The target is the UPF0235 protein Mmar10_0052 from Alphaproteobacteria, modelled with this sequence: MISVSSDAIAVQVRLAPGASRDCLAGSQADAAERHYLVARVRAIPEKGKANAALIALLARQLGIPKRDIDVIRGATSRMKTVRISANGPEQDRIVAQLEAFADERTPD

The starting binder is a nanobody (VHH) with this sequence: EVQLVESGGGLVQPGRSLTLSCAASGFISDLIFLGWYRQAPGKQRELVAAIWGERTYYADSVKGRFTISRDNAKNSIYLQMNSLRPEDTALYYCAAAMYYDTDFYWGQGTQVTVSS

A model of the two together, with the target as the first chain:
């Protein structure tokens, strides 16, 4: 679900567009038992609007600039790979935050 | 612009407890993350525990023994360290991150030594 290289974090995300609110909502496993961070966004799945909303949600929740967040796989899919540019202590911080979000139960 | 002041380090016997404090001051309105890092001799600095909003993080090596807490009125965090072990010996640093800023703010560090 979360992998780290020297200058980046890759996180596997399941995006739920058209939701009632923008939030990170724990983690889920797919049928192949791969785990995903669940993200809900109000934006509809239209011409990158859902991806832009996902990037904005992650930027706000992690406190990092949008320019450091890229959808690198699954741009037209609900199952996405997001790359976050970070190194050093900032990378450790972001990984800790992502793990905490993944461990949360879905808020209602 | 953010200043961090640690206190509470010292020499303690294995199995004992110690509480570290860190007070944040200055331009703190955009503060997103407060945490404790530690660095033992010959090792890299590692994240030990952190708090942001209502969420916390603990490294596996300290889960169940260390507790981080926050006093929002004083802009302070505390690290309660129970059941201390010799491998917890390190220089402990308070660290802060601001919204949309890639730099960390660091305290000067406080030494914790766990030894018979």
């Amino acid at each position: 679900m979360i992998s780290v290289s020297s200058d980046a974090i890759a996180v596997q995300v399941r995006l739920a567009p058209g939701a009632s609110r923008d939030c990170l909502a724990g983690s889920q496993a797919d049928a192949a038992e791969r785990h995903y961070l669940v993200a809900r966004v109000r934006a509809i799945p239209e011409k990158g609007k859902a991806n832009a909303a996902l990037i904005a949600l992650l930027a706000r929740q992690l406190g990092i600039p949008k320019r450091d967040i890229d959808v690198i796989r699954g741009a037209t899919s609900r199952m996405k790979t997001v790359r976050i540019s970070a190194n050093g202590p900032e990378q450790d911080r972001i990984v800790a935050q992502l793990e905490a979000f993944a461990d949360e139960r879905t808020p209602d | 612009e953010v200043q961090l002041v640690e206190s509470g380090g010292g020499l303690v016997q294995p199995g004992r407890s110690l509480t570290l404090s860190c007070a944040a001051s200055g331009f703190i309105s955009d503060l997103i993350f407060l945490g404790w890092y530690r660095q033992a001799p010959g090792k890299q600095r590692e994240l030990v525990a952190a708090i942001w909003g209502e969420r916390t993080y603990y490294a596996d090596s300290v889960k169940g023994r260390f507790t981080i807490s926050r006093d929002n009125a004083k802009n302070s965090i505390y690290l309660q360290m129970n059941s201390l072990r010799p491998e917890d010996t390190a220089l402990y640093y308070c660290a802060a991150a601001m919204y949309y800023d890639t730099d960390f703010y660091w305290g000067q560090g406080t030494q914790v030594t766990v030894s018979s």

The site is largely helical, and combines target residues Arg60 to Pro65 with a longer stretch from Pro89 to Glu104. The nanobody's third complementarity-determining region (CDR3) spans both, its CDR1 meets target Arg93 and Gln97, its CDR2 covers the surface from Ala96 to Glu104, and its framework rests against Pro89 and Asp92. Residues are numbered sequentially along each chain, not by an antibody scheme. All structures and binding effects are model predictions, and experiments might show otherwise. Each variant is made from, and compared with, the current lead, which is initially the starting design.

The first variant, Phe104 to Pro in CDR3, is predicted to bind the target far more weakly. The phenyl ring lies against target Pro89, Glu90 and Arg93, whereas the proline variant cannot be placed reliably on the target. Proline probably covers too little of this surface, and may also distort the loop.

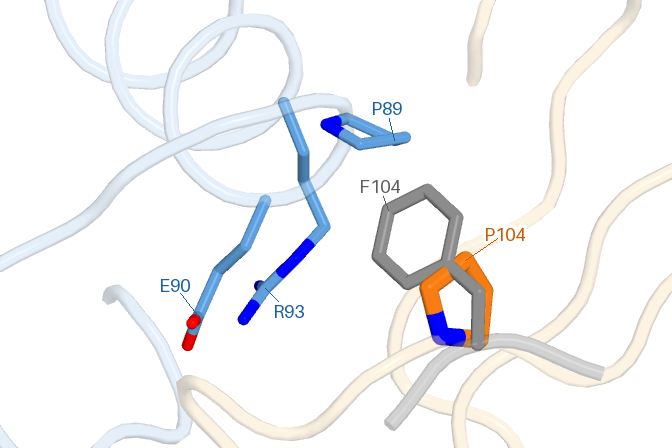
Phe104 to Pro is overlaid on the lead's pose, with the old side chain in gray, the new one in orange, and target Pro89, Glu90 and Arg93 in blue. Dashes in these pictures mark polar contacts in a single prediction; a bond that most other predictions lack is treated as absent in the text.

What Phe104 to Asp produces is also much weaker predicted binding. No dependable pose emerges. A short carboxylate offers little nonpolar surface to target Pro89, and any attraction to Arg93 may be offset by the nearby Glu90.

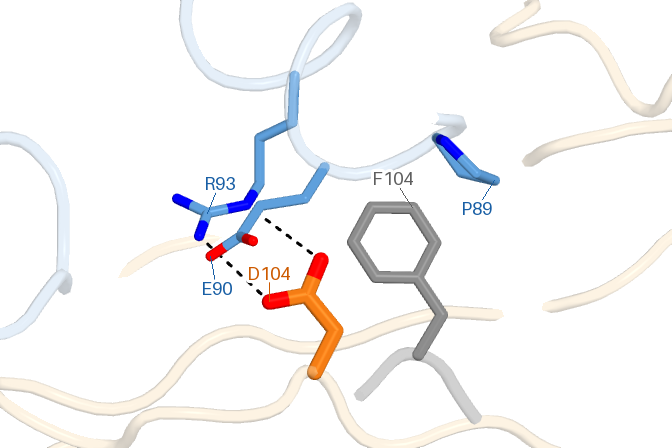
Phe104 to Asp is shown beside target Pro89, Glu90 and Arg93.

Tyr100 to Val, also in CDR3, is expected to come out behind the current lead. The tyrosine rests on target Ile64, and its backbone hydrogen-bonds to that of Gly63. With valine the binding mode becomes uncertain. Although valine has the same backbone groups, its short, branched side chain may support that pairing less well.

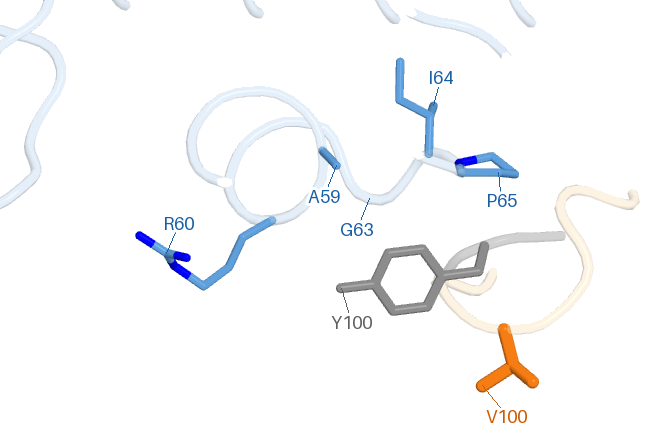
Tyr100 to Val is overlaid on the lead's pose near target Gly63, Ile64 and Pro65.

The Trp52 to Gln variant, in CDR2, binds far more weakly in the model. The indole spreads across target Ala96, Gln97 and Ala100, and the variant has no well-defined placement. Alanines leave a shallow nonpolar patch on a helix, which a broad ring probably covers better than a flexible amide does.

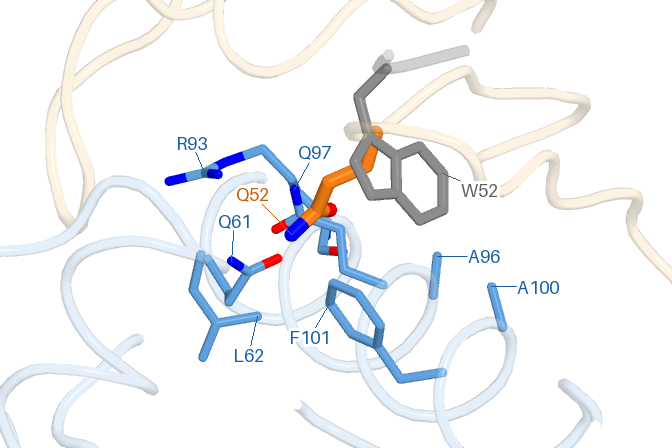
Trp52 to Gln is overlaid on the lead's pose near target Ala96, Gln97 and Ala100.

Changing Tyr57 to Asp, again in CDR2, produces a large loss of predicted binding. The tyrosine contacts target Ala96, while the aspartate variant yields no trustworthy complex. Plausibly, the substitution both uncovers the alanine and brings a negative charge close to target Glu99.

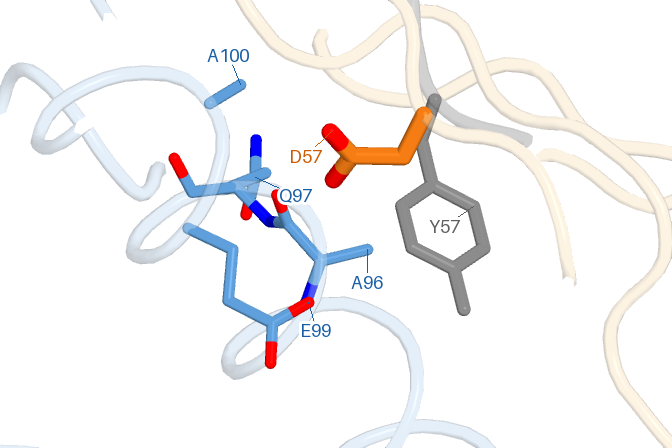
Tyr57 to Asp is overlaid on the lead's pose near target Ala96 and Glu99.

Thr102 to Pro, in CDR3, is predicted to come out ahead of the current lead. Threonine sits against target Glu90, which proline only grazes, but binder Tyr100 gains a contact with target Pro65. Because proline restricts the backbone, the benefit may come from holding the loop in a suitable shape. This variant becomes the current lead, and Pro102 is carried forward.

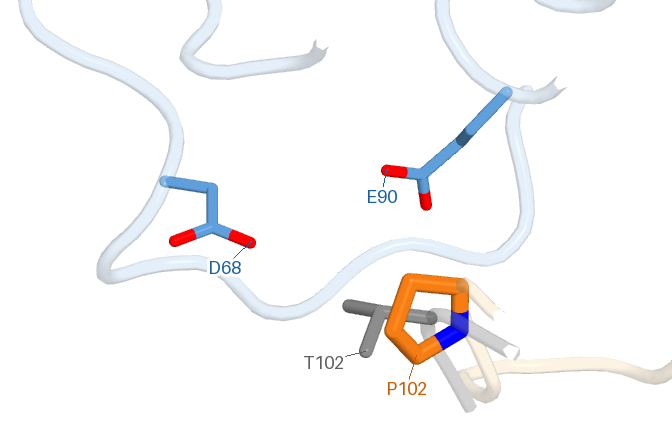
Thr102 to Pro is shown beside target Asp68 and Glu90.

All told, the Phe33 to Leu variant in CDR1 is computed to bind far more weakly. The ring lies against target Arg93 and Gln97, and with leucine the model finds no convincing arrangement. Hydrophobicity alone thus seems insufficient, perhaps because a flat ring fits better against these long side chains with planar ends.

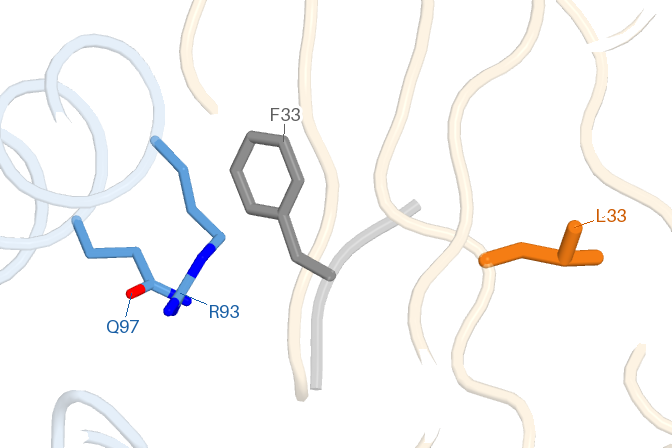
Phe33 to Leu is overlaid on the lead's pose near target Arg93 and Gln97.

What Phe33 to Glu produces is likewise much weaker predicted binding. Glutamate could in principle pair with target Arg93, but no reliable pose supports such a salt bridge. As with leucine, losing the ring's contact with Arg93 and Gln97 is the likely cost.

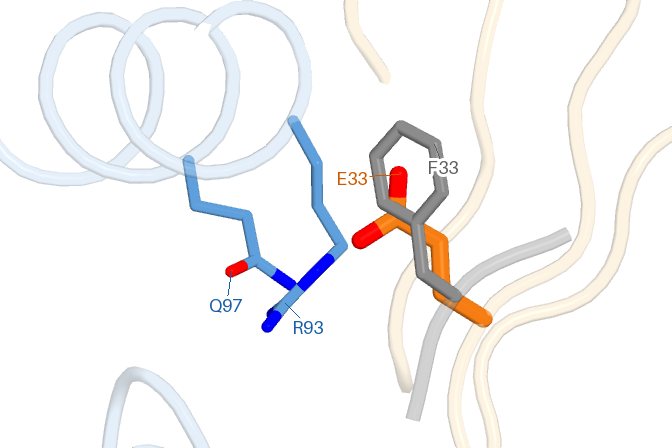
Phe33 to Glu is overlaid on the lead's pose near target Arg93 and Gln97.

Trp52 to Phe is expected to come out about level with the current lead. The smaller ring still reaches target Ala96, Gln97 and Ala100. Binder Arg55 gains contact with target Ala100, while binder Phe33 and Tyr100 lose target Gln97 and Pro65, respectively. An aromatic face appears sufficient here, but with no clear gain the lead keeps Trp52.

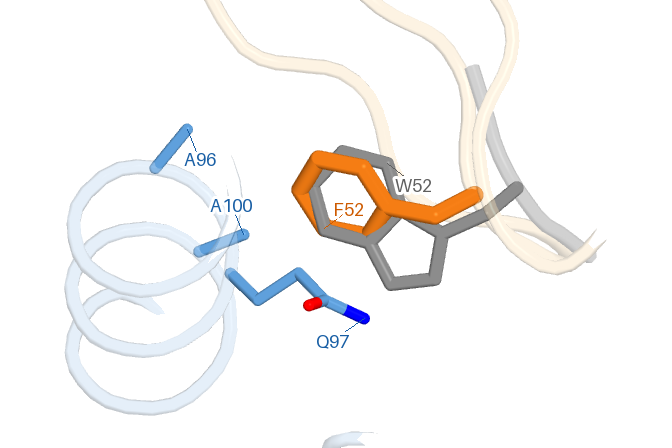
Trp52 to Phe is shown beside target Ala96, Gln97 and Ala100.

The Phe104 to Tyr variant is predicted to bind more weakly. Tyrosine preserves the packing against target Pro89, Glu90 and Arg93, and adds hydrogen bonds to Arg93 and the Pro89 backbone. Elsewhere, a contact that the lead makes between binder Ile32 and target Leu62 disappears. The new bonds may not repay the cost of removing water from the hydroxyl, or accommodating it may shift the binder.

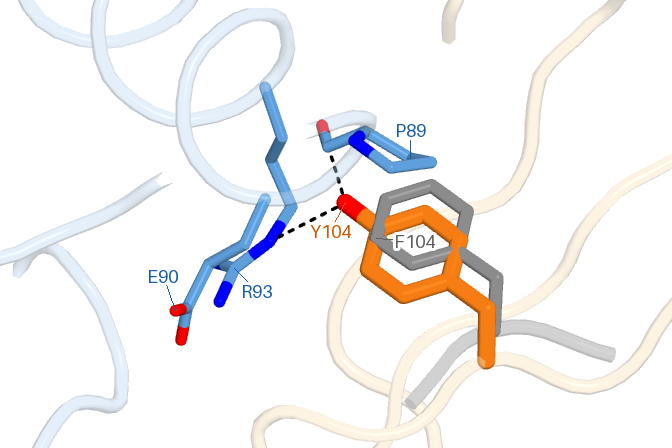
Phe104 to Tyr is shown beside target Pro89, Glu90 and Arg93.

Changing Tyr57 to Phe leaves predicted binding essentially unaltered. Either ring rests on target Ala96, which suggests that the hydroxyl contributes little. The substitution is not carried forward.

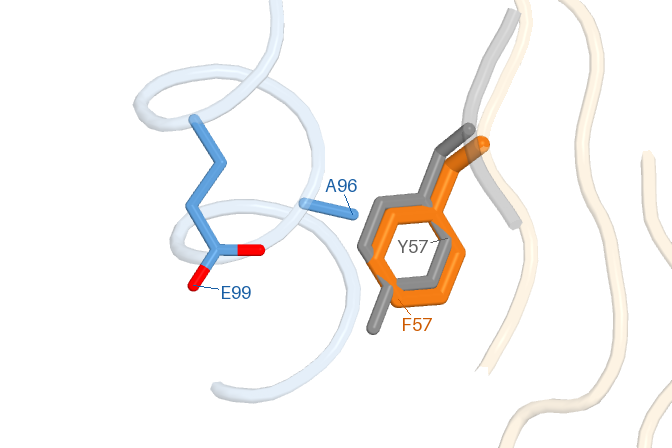
Tyr57 to Phe is shown beside target Ala96 and Glu99.

Phe104 to Leu comes out roughly level with the current lead in the model. Leucine keeps contact with target Pro89 and Glu90 but not Arg93. Binder Tyr100 exchanges target Pro65 for Ala59, and binder Ile32 loses target Leu62. Position 104 therefore seems to need nonpolar bulk more than aromaticity, although the lead retains phenylalanine.

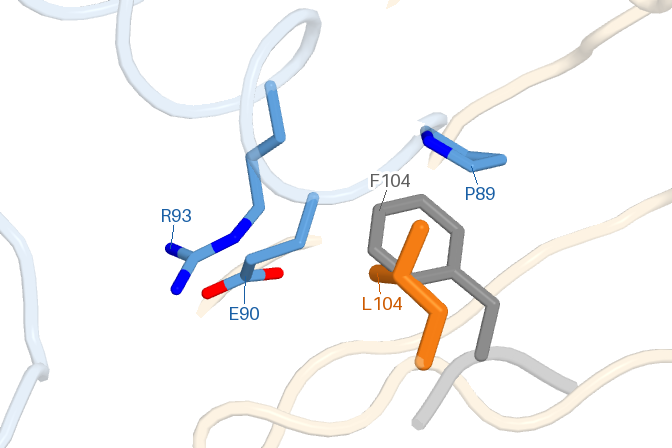
Phe104 to Leu is shown beside target Pro89, Glu90 and Arg93.

Overall, the Pro102 to Arg variant is predicted to bind more weakly. Where proline only brushes target Glu90, arginine lies against Pro65 and Glu90, forms salt bridges with Asp68 and Glu90, and hydrogen-bonds to the Ser85 backbone. Binder Tyr100 meanwhile loses target Pro65. The added contacts do not explain the decline, which may reflect a looser loop and the cost of ordering a long side chain.

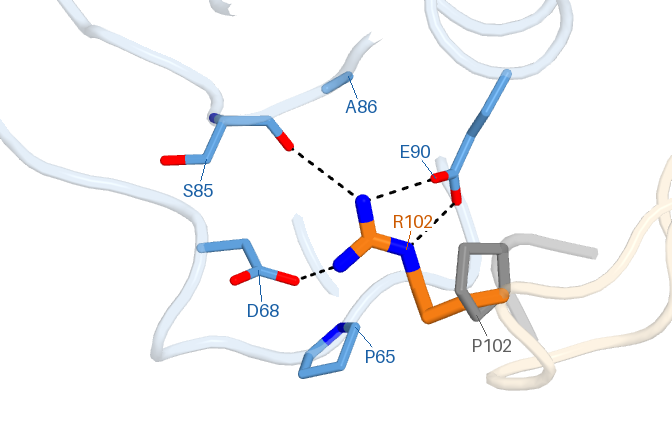
Pro102 to Arg is shown beside target Pro65, Asp68, Ser85 and Glu90.

What Tyr57 to Lys produces is weaker computed binding. Lysine still touches target Ala96 and forms a salt bridge with Glu99, but binder Ile32 and Leu47 lose target Leu62 and Asp92, respectively. The charge pair apparently fails to make up for the ring and for the packing lost elsewhere.

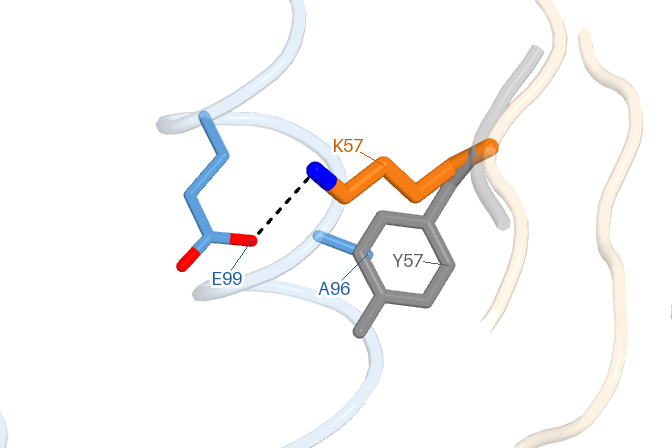
Tyr57 to Lys is shown beside target Ala96 and Glu99.

Tyr57 to Asp, now made alongside Pro102, is expected to fall far behind the current lead. The ring over target Ala96 is removed, and again no credible pose results. The proline in CDR3 evidently does not compensate for a short, acidic side chain here.

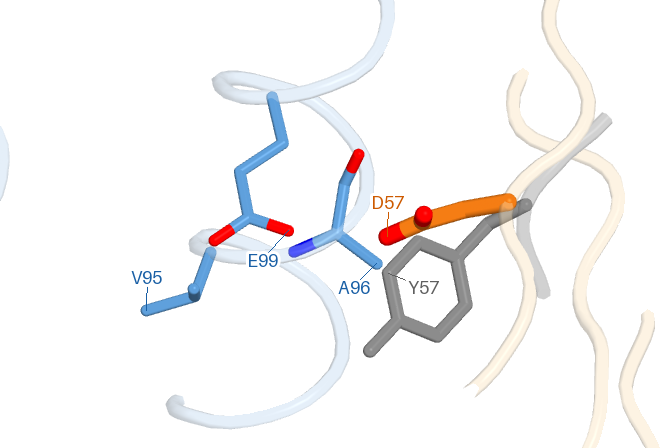
Tyr57 to Asp is overlaid on the lead's pose near target Val95, Ala96 and Glu99.

The Tyr57 to Trp variant is predicted to bind more strongly. The indole maintains contact with target Ala96 and adds a hydrogen bond to Glu99. In the framework, binder Tyr37 gives up its packing and hydrogen bond with target Pro89 and bonds to Asp92 instead. Tryptophan may succeed by engaging Glu99 without sacrificing a ring, although the framework rearrangement could also contribute. Trp57 joins Pro102 in the current lead.

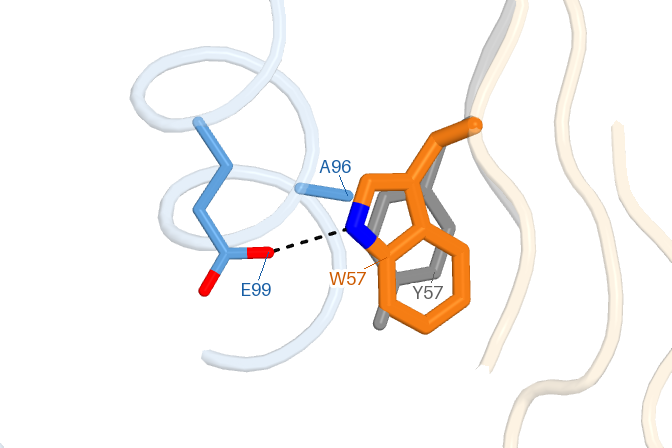
Tyr57 to Trp is shown beside target Ala96 and Glu99.

Changing Phe33 to Asp produces far weaker predicted binding. The ring against target Arg93 and Gln97 is gone, and the binder's position becomes uncertain. As with glutamate, a charge complementary to the arginine seems no replacement for aromatic packing.

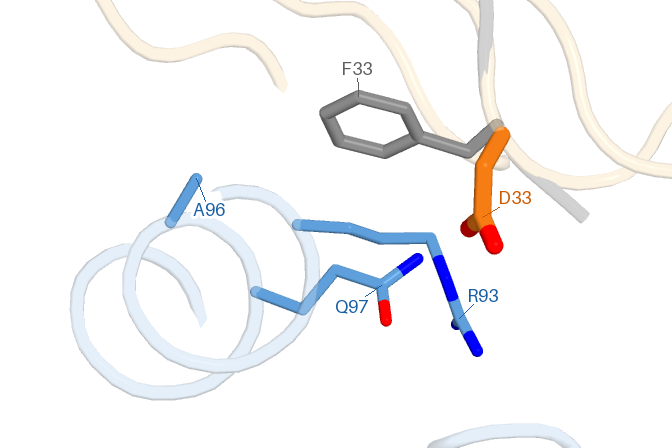
Phe33 to Asp is overlaid on the lead's pose near target Arg93, Ala96 and Gln97.

Trp52 to Gln, repeated with Trp57 and Pro102 present, is predicted to come out behind the current lead. This time a pose is defined, in which glutamine touches target Gln97 and hydrogen-bonds to it and to the Gln61 backbone. However, it does not cover target Ala96 or Ala100, and binder Phe33 loses target Gln97. Polar bonds appear to be a poor exchange for covering the alanines.

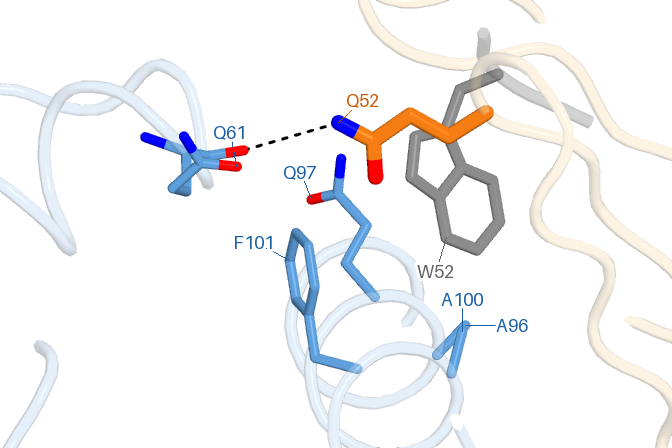
Trp52 to Gln is shown beside target Gln61, Ala96, Gln97 and Ala100.

All told, the Ile32 to Trp variant in CDR1 binds more strongly in the model. Isoleucine contacts target Leu62 and Arg93, and its backbone hydrogen-bonds to Gln97. Tryptophan loses that bond but keeps the packing and extends it to Gly63. The larger ring probably spans the two parts of the site more fully, and the substitution is retained.

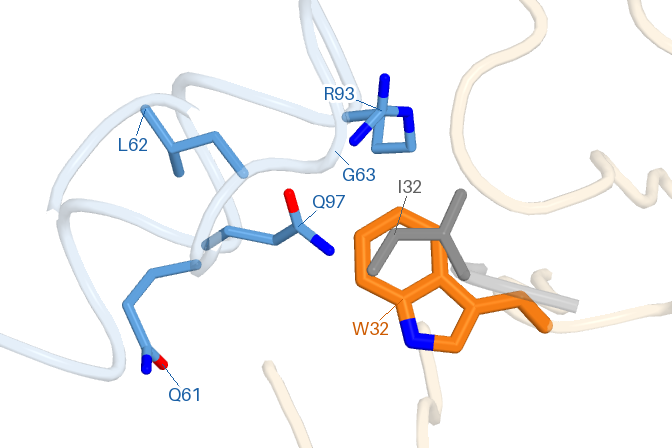
Ile32 to Trp is shown beside target Leu62, Gly63, Arg93 and Gln97.

The best design overall combines Ile32 to Trp, Tyr57 to Trp and Thr102 to Pro. It is predicted to bind far better than the starting design, and its interface is modelled with confidence. Its sequence is: EVQLVESGGGLVQPGRSLTLSCAASGFISDLWFLGWYRQAPGKQRELVAAIWGERTWYADSVKGRFTISRDNAKNSIYLQMNSLRPEDTALYYCAAAMYYDPDFYWGQGTQVTVSS

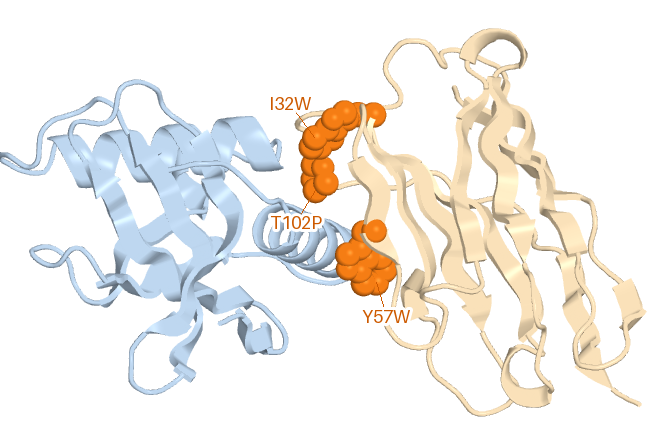
The final complex is shown with the target in pale blue, the binder in pale orange, and binder Trp32, Trp57 and Pro102 as orange spheres.

Taken together, the predictions favor a binder that lays aromatic side chains along the target helix from Arg93 to Ala100. Binder position 33 prefers phenylalanine against target Arg93 and Gln97, and position 52 accepts tryptophan or phenylalanine near target Gln97 and Ala100. Position 57 favors a ring over target Ala96, best of all a tryptophan that also bonds to Glu99, while tryptophan at 32 reaches across to target Leu62 and Gly63. In CDR3, the preferred residues are tyrosine at 100 beside target Gly63 and Ile64, proline at 102, and phenylalanine or leucine at 104 over target Pro89. Binder Tyr37, Leu47, Arg55, Tyr99 and Trp106 complete the modelled interface, but their preferences are untested.

The predictions disfavor acidic residues at binder positions 33, 57 and 104, as well as leucine at 33, valine at 100 and proline at 104. They also argue against judging a substitution by its added polar contacts, since glutamine at 52, lysine at 57, arginine at 102 and tyrosine at 104 can each form new hydrogen bonds or salt bridges, yet all weaken predicted binding.